Side-chain swaps in a minibinder against an Actinomycetes thioesterase

The starting design was a 66-residue minibinder that laid its first strand along a strand of the target, a thioesterase from Actinomycetes.

Target sequence: MDAYGHVNNVVYLRYLEEARVDMLFVHAPTQGASRLAEGVVVAKHEIEYLKPLRFRPEPIRVETWVTRVENASFRLAYEVRDPDVVYARAASVMVPYDLVENRPRRLLPEERKVLETFLEAA

Starting design: HRESMETYAIRMEFPDGSAVDYHLLLSPSGVVVNELDPAWNGLSEANRRRVRARARRKIRAFRARQ

In silico complex, binder last:
């Protein structure tokens, strides 16, 4: 918590990381894309802090979705929010990684298919 | 579709003057408890049990809504 009773900026990043892990490492393997759980790298992450979030008894929502799927990368978007208020908005560029060869790799067809189930129709 | 986690940012204060910040992230696929606050280490066992009991109530209520 920061000195003003608000959720610290670092804690927002922890919320986003946990949401990303839940999507990619729990949902994706159960849908046949288990290799994503073996390695992805965050190549870029950006976050906007739009409104302070106070500690409170009511829950908030951490929403995560895919905005783009490319041959060797994909993009995630995030919001930390209530129904009418967005506290933080973020985006990540994710790169699948081959841990044995220690280098980036292309998405497999099954991985692309799973990521597309999270794609928000723009 | 968007994946969504129901997330709690709870401050608990106790009569002995101790306090802790507690984060709980819930989704249909699982529960993530995130005890980031070093104040956790200074809580009495009774107060740690109170935190865990509150977390369990939140988890049960969430699961009932699924």
């Amino acid at each position: 918590m920061d000195a003003y009773g608000h959720v610290n900026n670092v804690v927002y990043l922890r919320y986003l990381e946990e949401a990303r892990v839940d999507m990619l490492f729990v949902h994706a393997p159960t849908q046949g894309a288990s290799r994503l759980a073996e390695g992805v790298v965050v190549a870029k992450h950006e976050i906007e802090y739009l409104k302070p979030l106070r500690f409170r008894p009511e829950p908030i929502r951490v929403e995560t979705w895919v905005t783009r799927v490319e041959n060797a990368s994909f993009r995630l978007a995030y919001e930390v929010r209530d129904p009418d208020v967005v506290y933080a908005r973020a985006a990540s560029v994710m790169v699948p990684y081959d841990l044995v060869e220690n280098r980036p790799r292309r998405l497999l067809p099954e991985e692309r298919k799973v990521l597309e189930t999270f794609l928000e129709a723009a | 579709h968007r994946e969504s986690m129901e997330t709690y940012a709870i401050r608990m204060e106790f009569p002995d003057g101790s306090a802790v910040d507690y984060h709980l992230l819930l989704s249909p696929s699982g529960v993530v408890v995130n005890e980031l606050d070093p104040a956790w280490n200074g809580l009495s066992e009774a107060n740690r049990r109170r935190v865990r009991a509150r977390a369990r109530r939140k988890i049960r209520a969430f699961r009932a809504r699924q």

Backbone hydrogen bonds joined binder residues Glu3, Met5, Thr7 and Ala9 to target Thr64, Val62, Ile60 and Arg56, respectively. The binder's second and third strands lay against the target helix carrying Arg14, Tyr15, Glu18 and Asp22. All structures and binding effects here are model predictions, not experimental findings.

1. The first round changed binder arginine 2 to leucine, glutamate 3 to tyrosine and methionine 5 to serine. Arg2 had formed salt bridges with target Glu63, Glu79 and Glu120, Glu3 had hydrogen-bonded to target His27, and Met5 had touched target Ala19 and Asp22. Predicted affinity decreased sharply, and the start remained the working design. The variant could not be placed reliably. Lost charge pairing may have contributed, but no swap was tested alone.

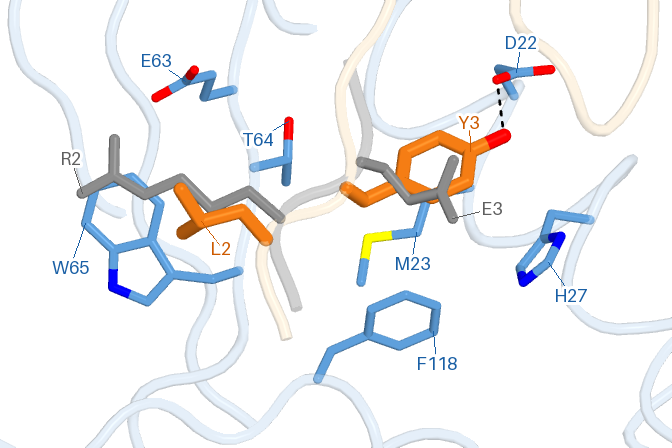
Arginine 2 to leucine and glutamate 3 to tyrosine near target His27, Glu63 and Trp65, with old side chains gray, new ones orange and target residues blue. The close-ups each come from a single predicted structure, whose polar contacts are dashed; the text goes by what most predictions agree on, which may be fewer bonds.

2. Serine 27, hydrogen-bonded to target Asp22, was changed to arginine. The swap was predicted to be beneficial and entered the working design. Arg27 lay against target Val21 and formed salt bridges with Glu18 and Asp22, suggesting that a long, positive side chain suited this acidic helix face.

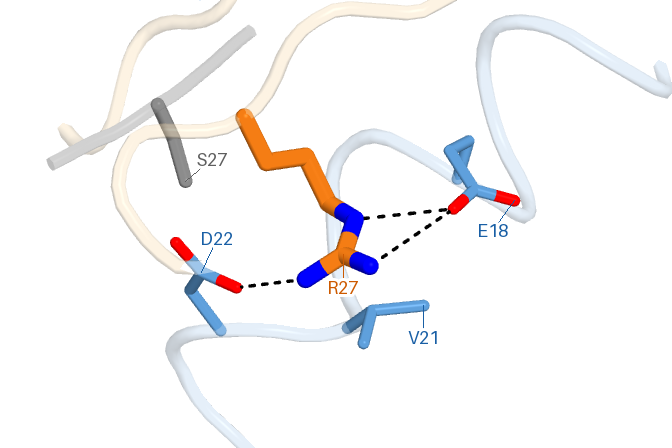
Serine 27 to arginine beside target Glu18, Val21 and Asp22.

3. Leucine 25 to phenylalanine enlarged a residue resting on target Arg14, Tyr15 and Glu18. The predicted effect was neutral, so leucine stayed. The ring touched the same residues, apparently offering little beyond what leucine supplied.

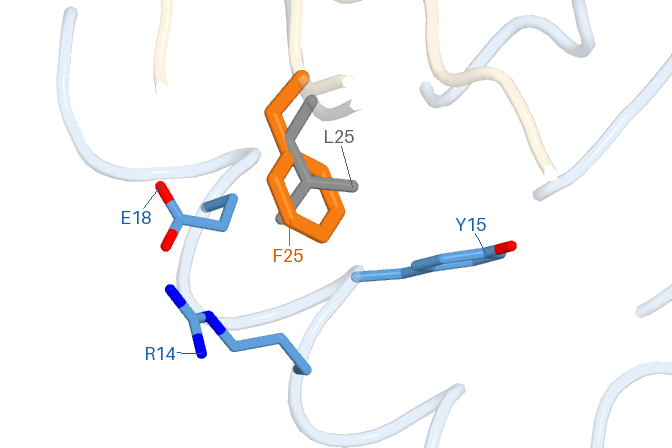
Leucine 25 to phenylalanine against target Arg14, Tyr15 and Glu18.

4. Alanine 9, which touched target Phe55 beside its backbone bond to Arg56, became isoleucine. This variant ranked worse and was dropped. Ile9 added contact with target Met1 but lost the backbone bond, perhaps because its branched side chain held the chains apart.

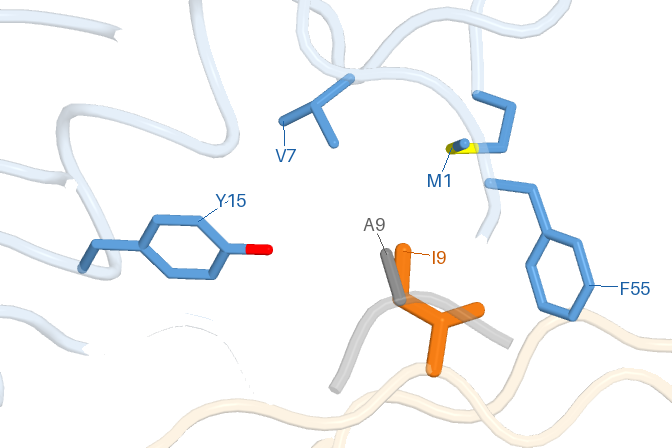
Alanine 9 to isoleucine near target Met1, Val7, Tyr15 and Phe55.

5. Alanine 9 to tryptophan replaced the same small contact with target Phe55. It was expected to reduce affinity, and alanine was retained. Trp9 reached target Met1, Gly5, His6, Val7 and Arg54, yet the bond to Arg56 again disappeared. Extra contact seemingly could not repay weaker backbone pairing.

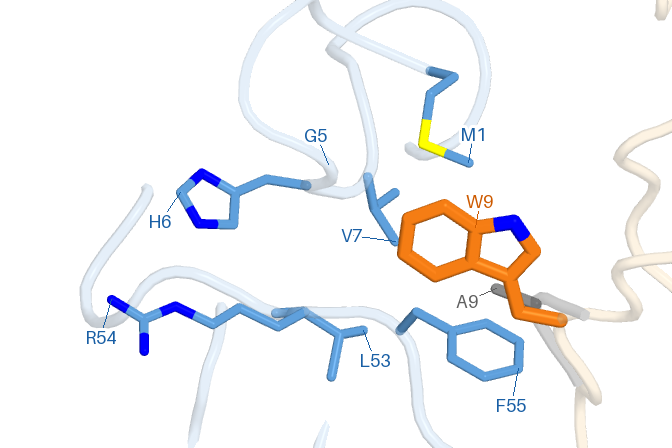
Alanine 9 to tryptophan among target Met1, His6, Val7 and Phe55.

6. Arginine 11, which lay against target Met1, was changed to methionine. The swap was predicted to be strongly deleterious and was discarded. No dependable binding arrangement emerged, and the arginine's modest contact did not explain so large an effect.

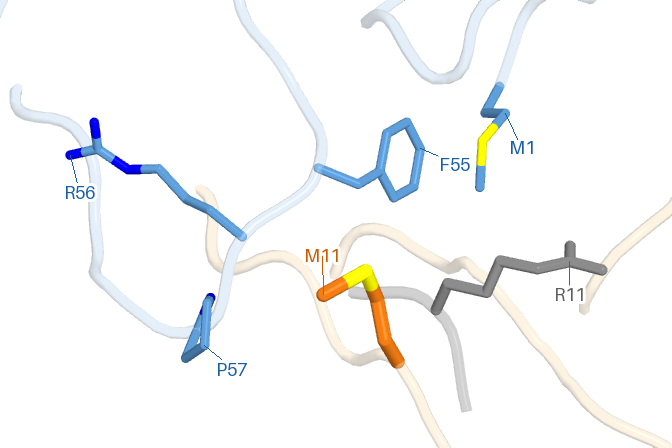
Arginine 11 to methionine, overlaid on the working design's pose near target Met1 and Phe55.

7. Glutamate 35 to phenylalanine altered a third-strand position with no consistent target contact. Predicted affinity increased, and Phe35 joined Arg27 in the working design. The ring settled against target Val11, Arg14 and Tyr15, probably burying nonpolar surface that glutamate had left unused. Binder Arg11 also gained a hydrogen bond to the target's Asp2 backbone.

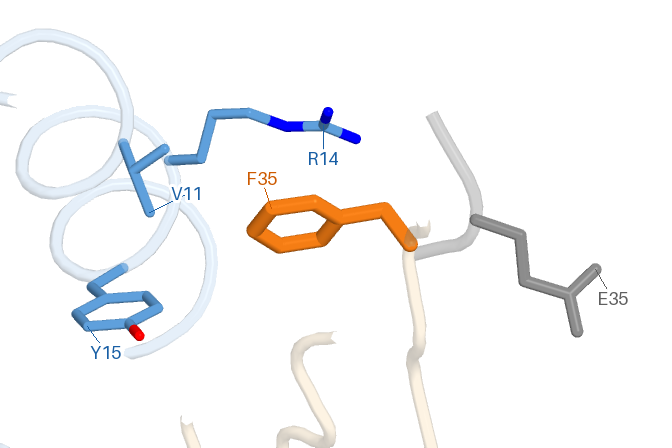
Glutamate 35 to phenylalanine beside target Val11, Arg14 and Tyr15.

8. This round combined threonine 7 to tyrosine, alanine 19 to isoleucine and phenylalanine 35 to aspartate. Thr7 and Phe35 had both touched target Tyr15, while Ala19 had no lasting contact. The combination ranked far worse and was rejected. Tyr7 reached target Leu53, Ile60 and Val62, but neither Ile19 nor Asp35 engaged the target. Losing the Phe35 ring was a plausible cause, though not an isolated one.

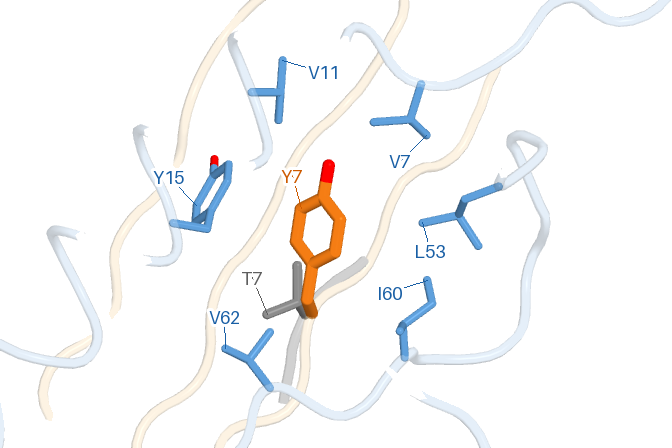
Threonine 7 to tyrosine near target Tyr15, Leu53, Ile60 and Val62.

9. Threonine 7, touching target Tyr15 and backbone-paired with Ile60, was changed to tryptophan. The swap was expected to hurt and was not kept. Trp7 preserved the pairing and reached target Val7, Val11, Tyr12 and Val80, among others, while binder His23 lost contact with Val7 and Val11. The large ring may have displaced a useful neighbor.

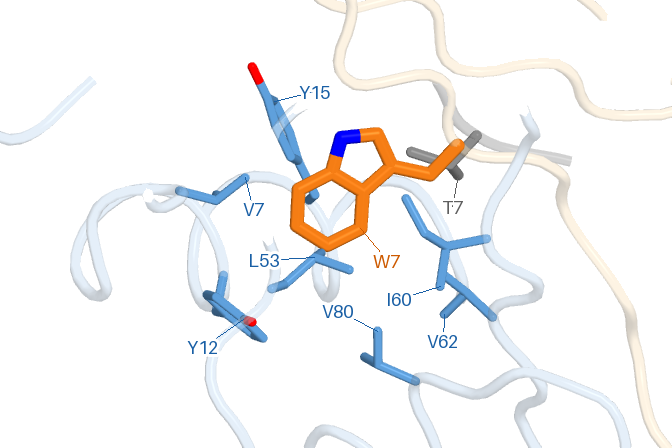
Threonine 7 to tryptophan among target Val7, Tyr12, Tyr15 and Val80.

10. Glutamate 6 to tryptophan, arginine 11 to isoleucine and lysine 58 to methionine came together. On the target, the glutamate had touched Pro59, the arginine Met1, Asp2 and Phe55, and the lysine had grazed Pro57. Predicted affinity decreased, leaving the working design unchanged. Trp6 spread onto target Ile60 and Arg61, Met58 made no regular contact, and Ile11 lost the hydrogen bond to target Asp2. Removing the arginine may have contributed.

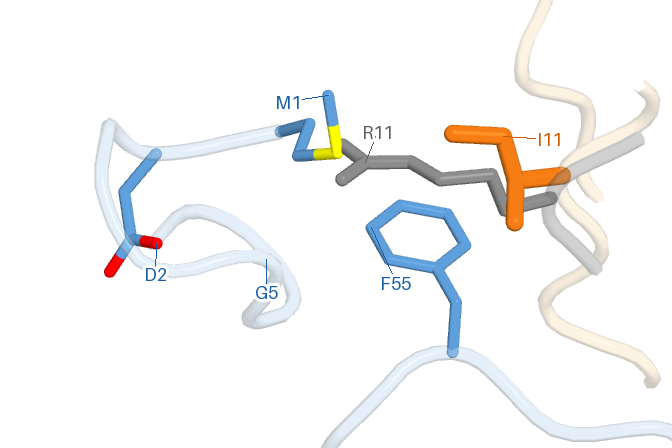
Arginine 11 to isoleucine near target Met1, Asp2 and Phe55.

11. Histidine 1, resting on target Phe118, became phenylalanine. Predicted affinity was essentially unchanged, and histidine stayed. Phe1 made the same contact, so either ring seemed adequate at this chain end.

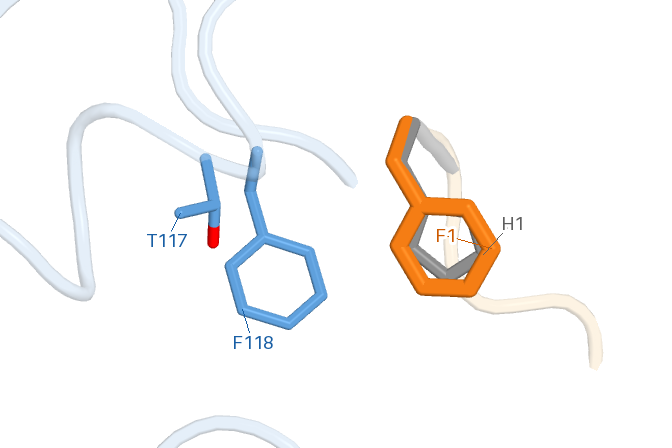
Histidine 1 to phenylalanine beside target Thr117 and Phe118.

12. The next swaps were tyrosine 8 to tryptophan, isoleucine 10 to tryptophan and valine 33 to asparagine. Tyr8 had rested on target Glu58 and Pro59, Ile10 had brushed target Phe55 and Arg56, and Val33 had touched target Glu18. The set ranked worse and was abandoned. Trp8 hydrogen-bonded to the target's Pro57 backbone and Asn33 to target Glu18, while Trp10 remained peripheral. These contacts did not clearly explain the decline.

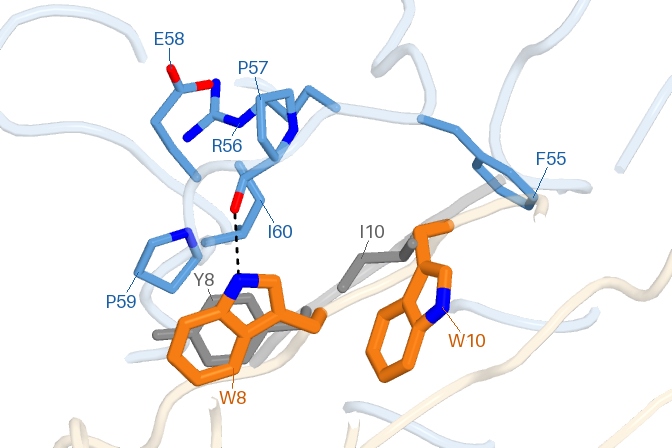
Tyrosine 8 and isoleucine 10 to tryptophan along target Phe55 through Ile60.

13. Arginine 11 to glutamate accompanied aspartate 21 to leucine and phenylalanine 35 to valine. Arg11 and Asp21 had both touched target Met1 and Phe55, and Phe35 had covered target Val11, Arg14 and Tyr15. The swaps were expected to reduce affinity greatly and were discarded. Leu21 kept the aspartate's contacts, but Glu11 disengaged and Val35 only skimmed target Arg14. Either loss could have mattered.

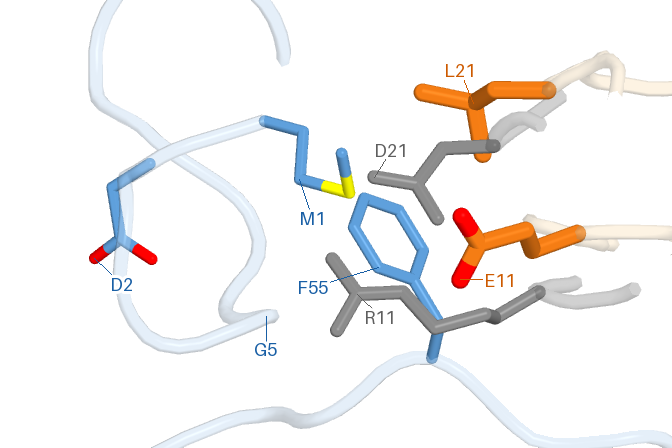
Arginine 11 to glutamate and aspartate 21 to leucine near target Met1, Asp2 and Phe55.

14. Alanine 9 to tryptophan recurred, now with Phe35 present and the alanine still contacting target Phe55 and Arg56. It ranked far worse, so alanine remained. Trp9 reached target Gly5, His6, Val7 and Arg54 but lacked the backbone bond to Arg56, again suggesting that bulk here disrupted pairing.

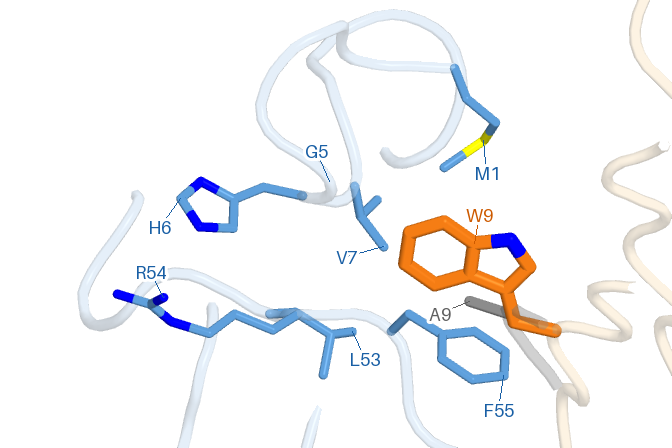
Alanine 9 to tryptophan near target Gly5, His6, Arg54 and Phe55.

15. Serine 29, a loop residue hydrogen-bonded to target Asp22 through both backbone and side chain, became asparagine. This was predicted to be deleterious and was not adopted. Asn29 kept only a side-chain bond, so the shorter serine probably let the loop sit closer.

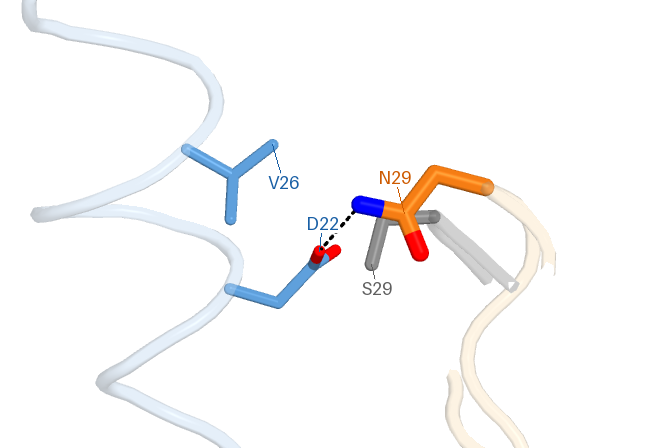
Serine 29 to asparagine beside target Asp22 and Val26.

16. Aspartate 21 to asparagine, leucine 25 to phenylalanine and valine 33 to serine were combined. Asp21 had touched target Met1 and Phe55, Leu25 target Tyr15 and Glu18, and Val33 that same glutamate. The set was expected to enhance affinity and became the working design. Asn21 retained target Phe55, Phe25 kept leucine's partners, and Ser33 hydrogen-bonded to target Glu18. Binder Arg27 lost its salt bridge to target Asp22 but bonded to the Glu18 backbone, and binder Asn34 made a backbone bond to target Arg14. Better hydrogen bonding along the helix may have helped, although no single swap could be credited.

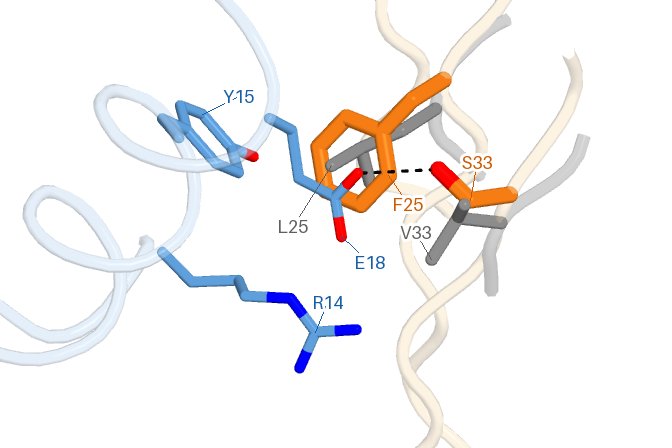
Leucine 25 to phenylalanine and valine 33 to serine against target Arg14, Tyr15 and Glu18.

17. Histidine 23 to alanine shortened a residue that touched target Val7, Val11 and Phe55 and hydrogen-bonded to Tyr15. Predicted affinity decreased steeply, and histidine was retained. The variant had no trustworthy placement, consistent with the ring serving as an anchor through both packing and hydrogen bonding.

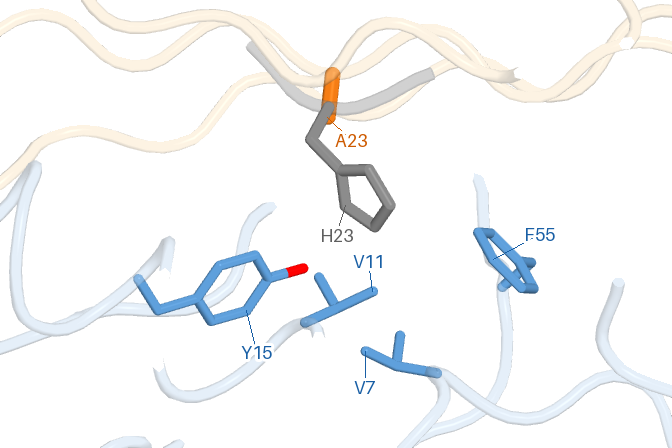
Histidine 23 to alanine, overlaid on the working design's pose near target Val7, Val11, Tyr15 and Phe55.

The best design came from round 16 and carried Asn21, Phe25, Arg27, Ser33 and Phe35. It ranked far better than the start, with a confidently predicted interface.

Final design: HRESMETYAIRMEFPDGSAVNYHLFLRPSGVVSNFLDPAWNGLSEANRRRVRARARRKIRAFRARQ

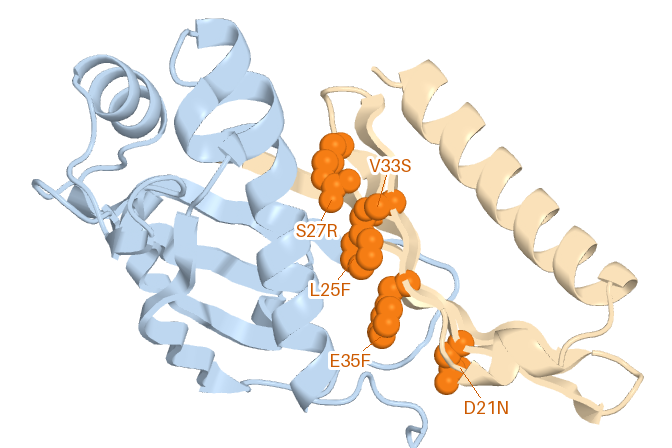
The final complex, with the target pale blue, the binder pale orange and side chains differing from the start as orange spheres.

Against this target, the predictions favored a binder strand paired through positions 3, 5, 7 and 9, with compact threonine at 7 and alanine at 9. They favored keeping binder His23 against target Tyr15 and binder Arg11 beside target Phe55, and adding an aromatic ring at 35 over target Val11 and Arg14. The target's acidic Glu18 and Asp22 suited arginine at 27, serine at 29 and possibly serine at 33. Binder Arg2 complemented a second acidic cluster, though it was never changed alone, while positions 1 and 25 tolerated phenylalanine. The predictions disfavored replacing the binder's Arg11, His23 or Phe35, lengthening Ser29, and adding bulk at 7 or 9, even when the larger residue touched more of the target.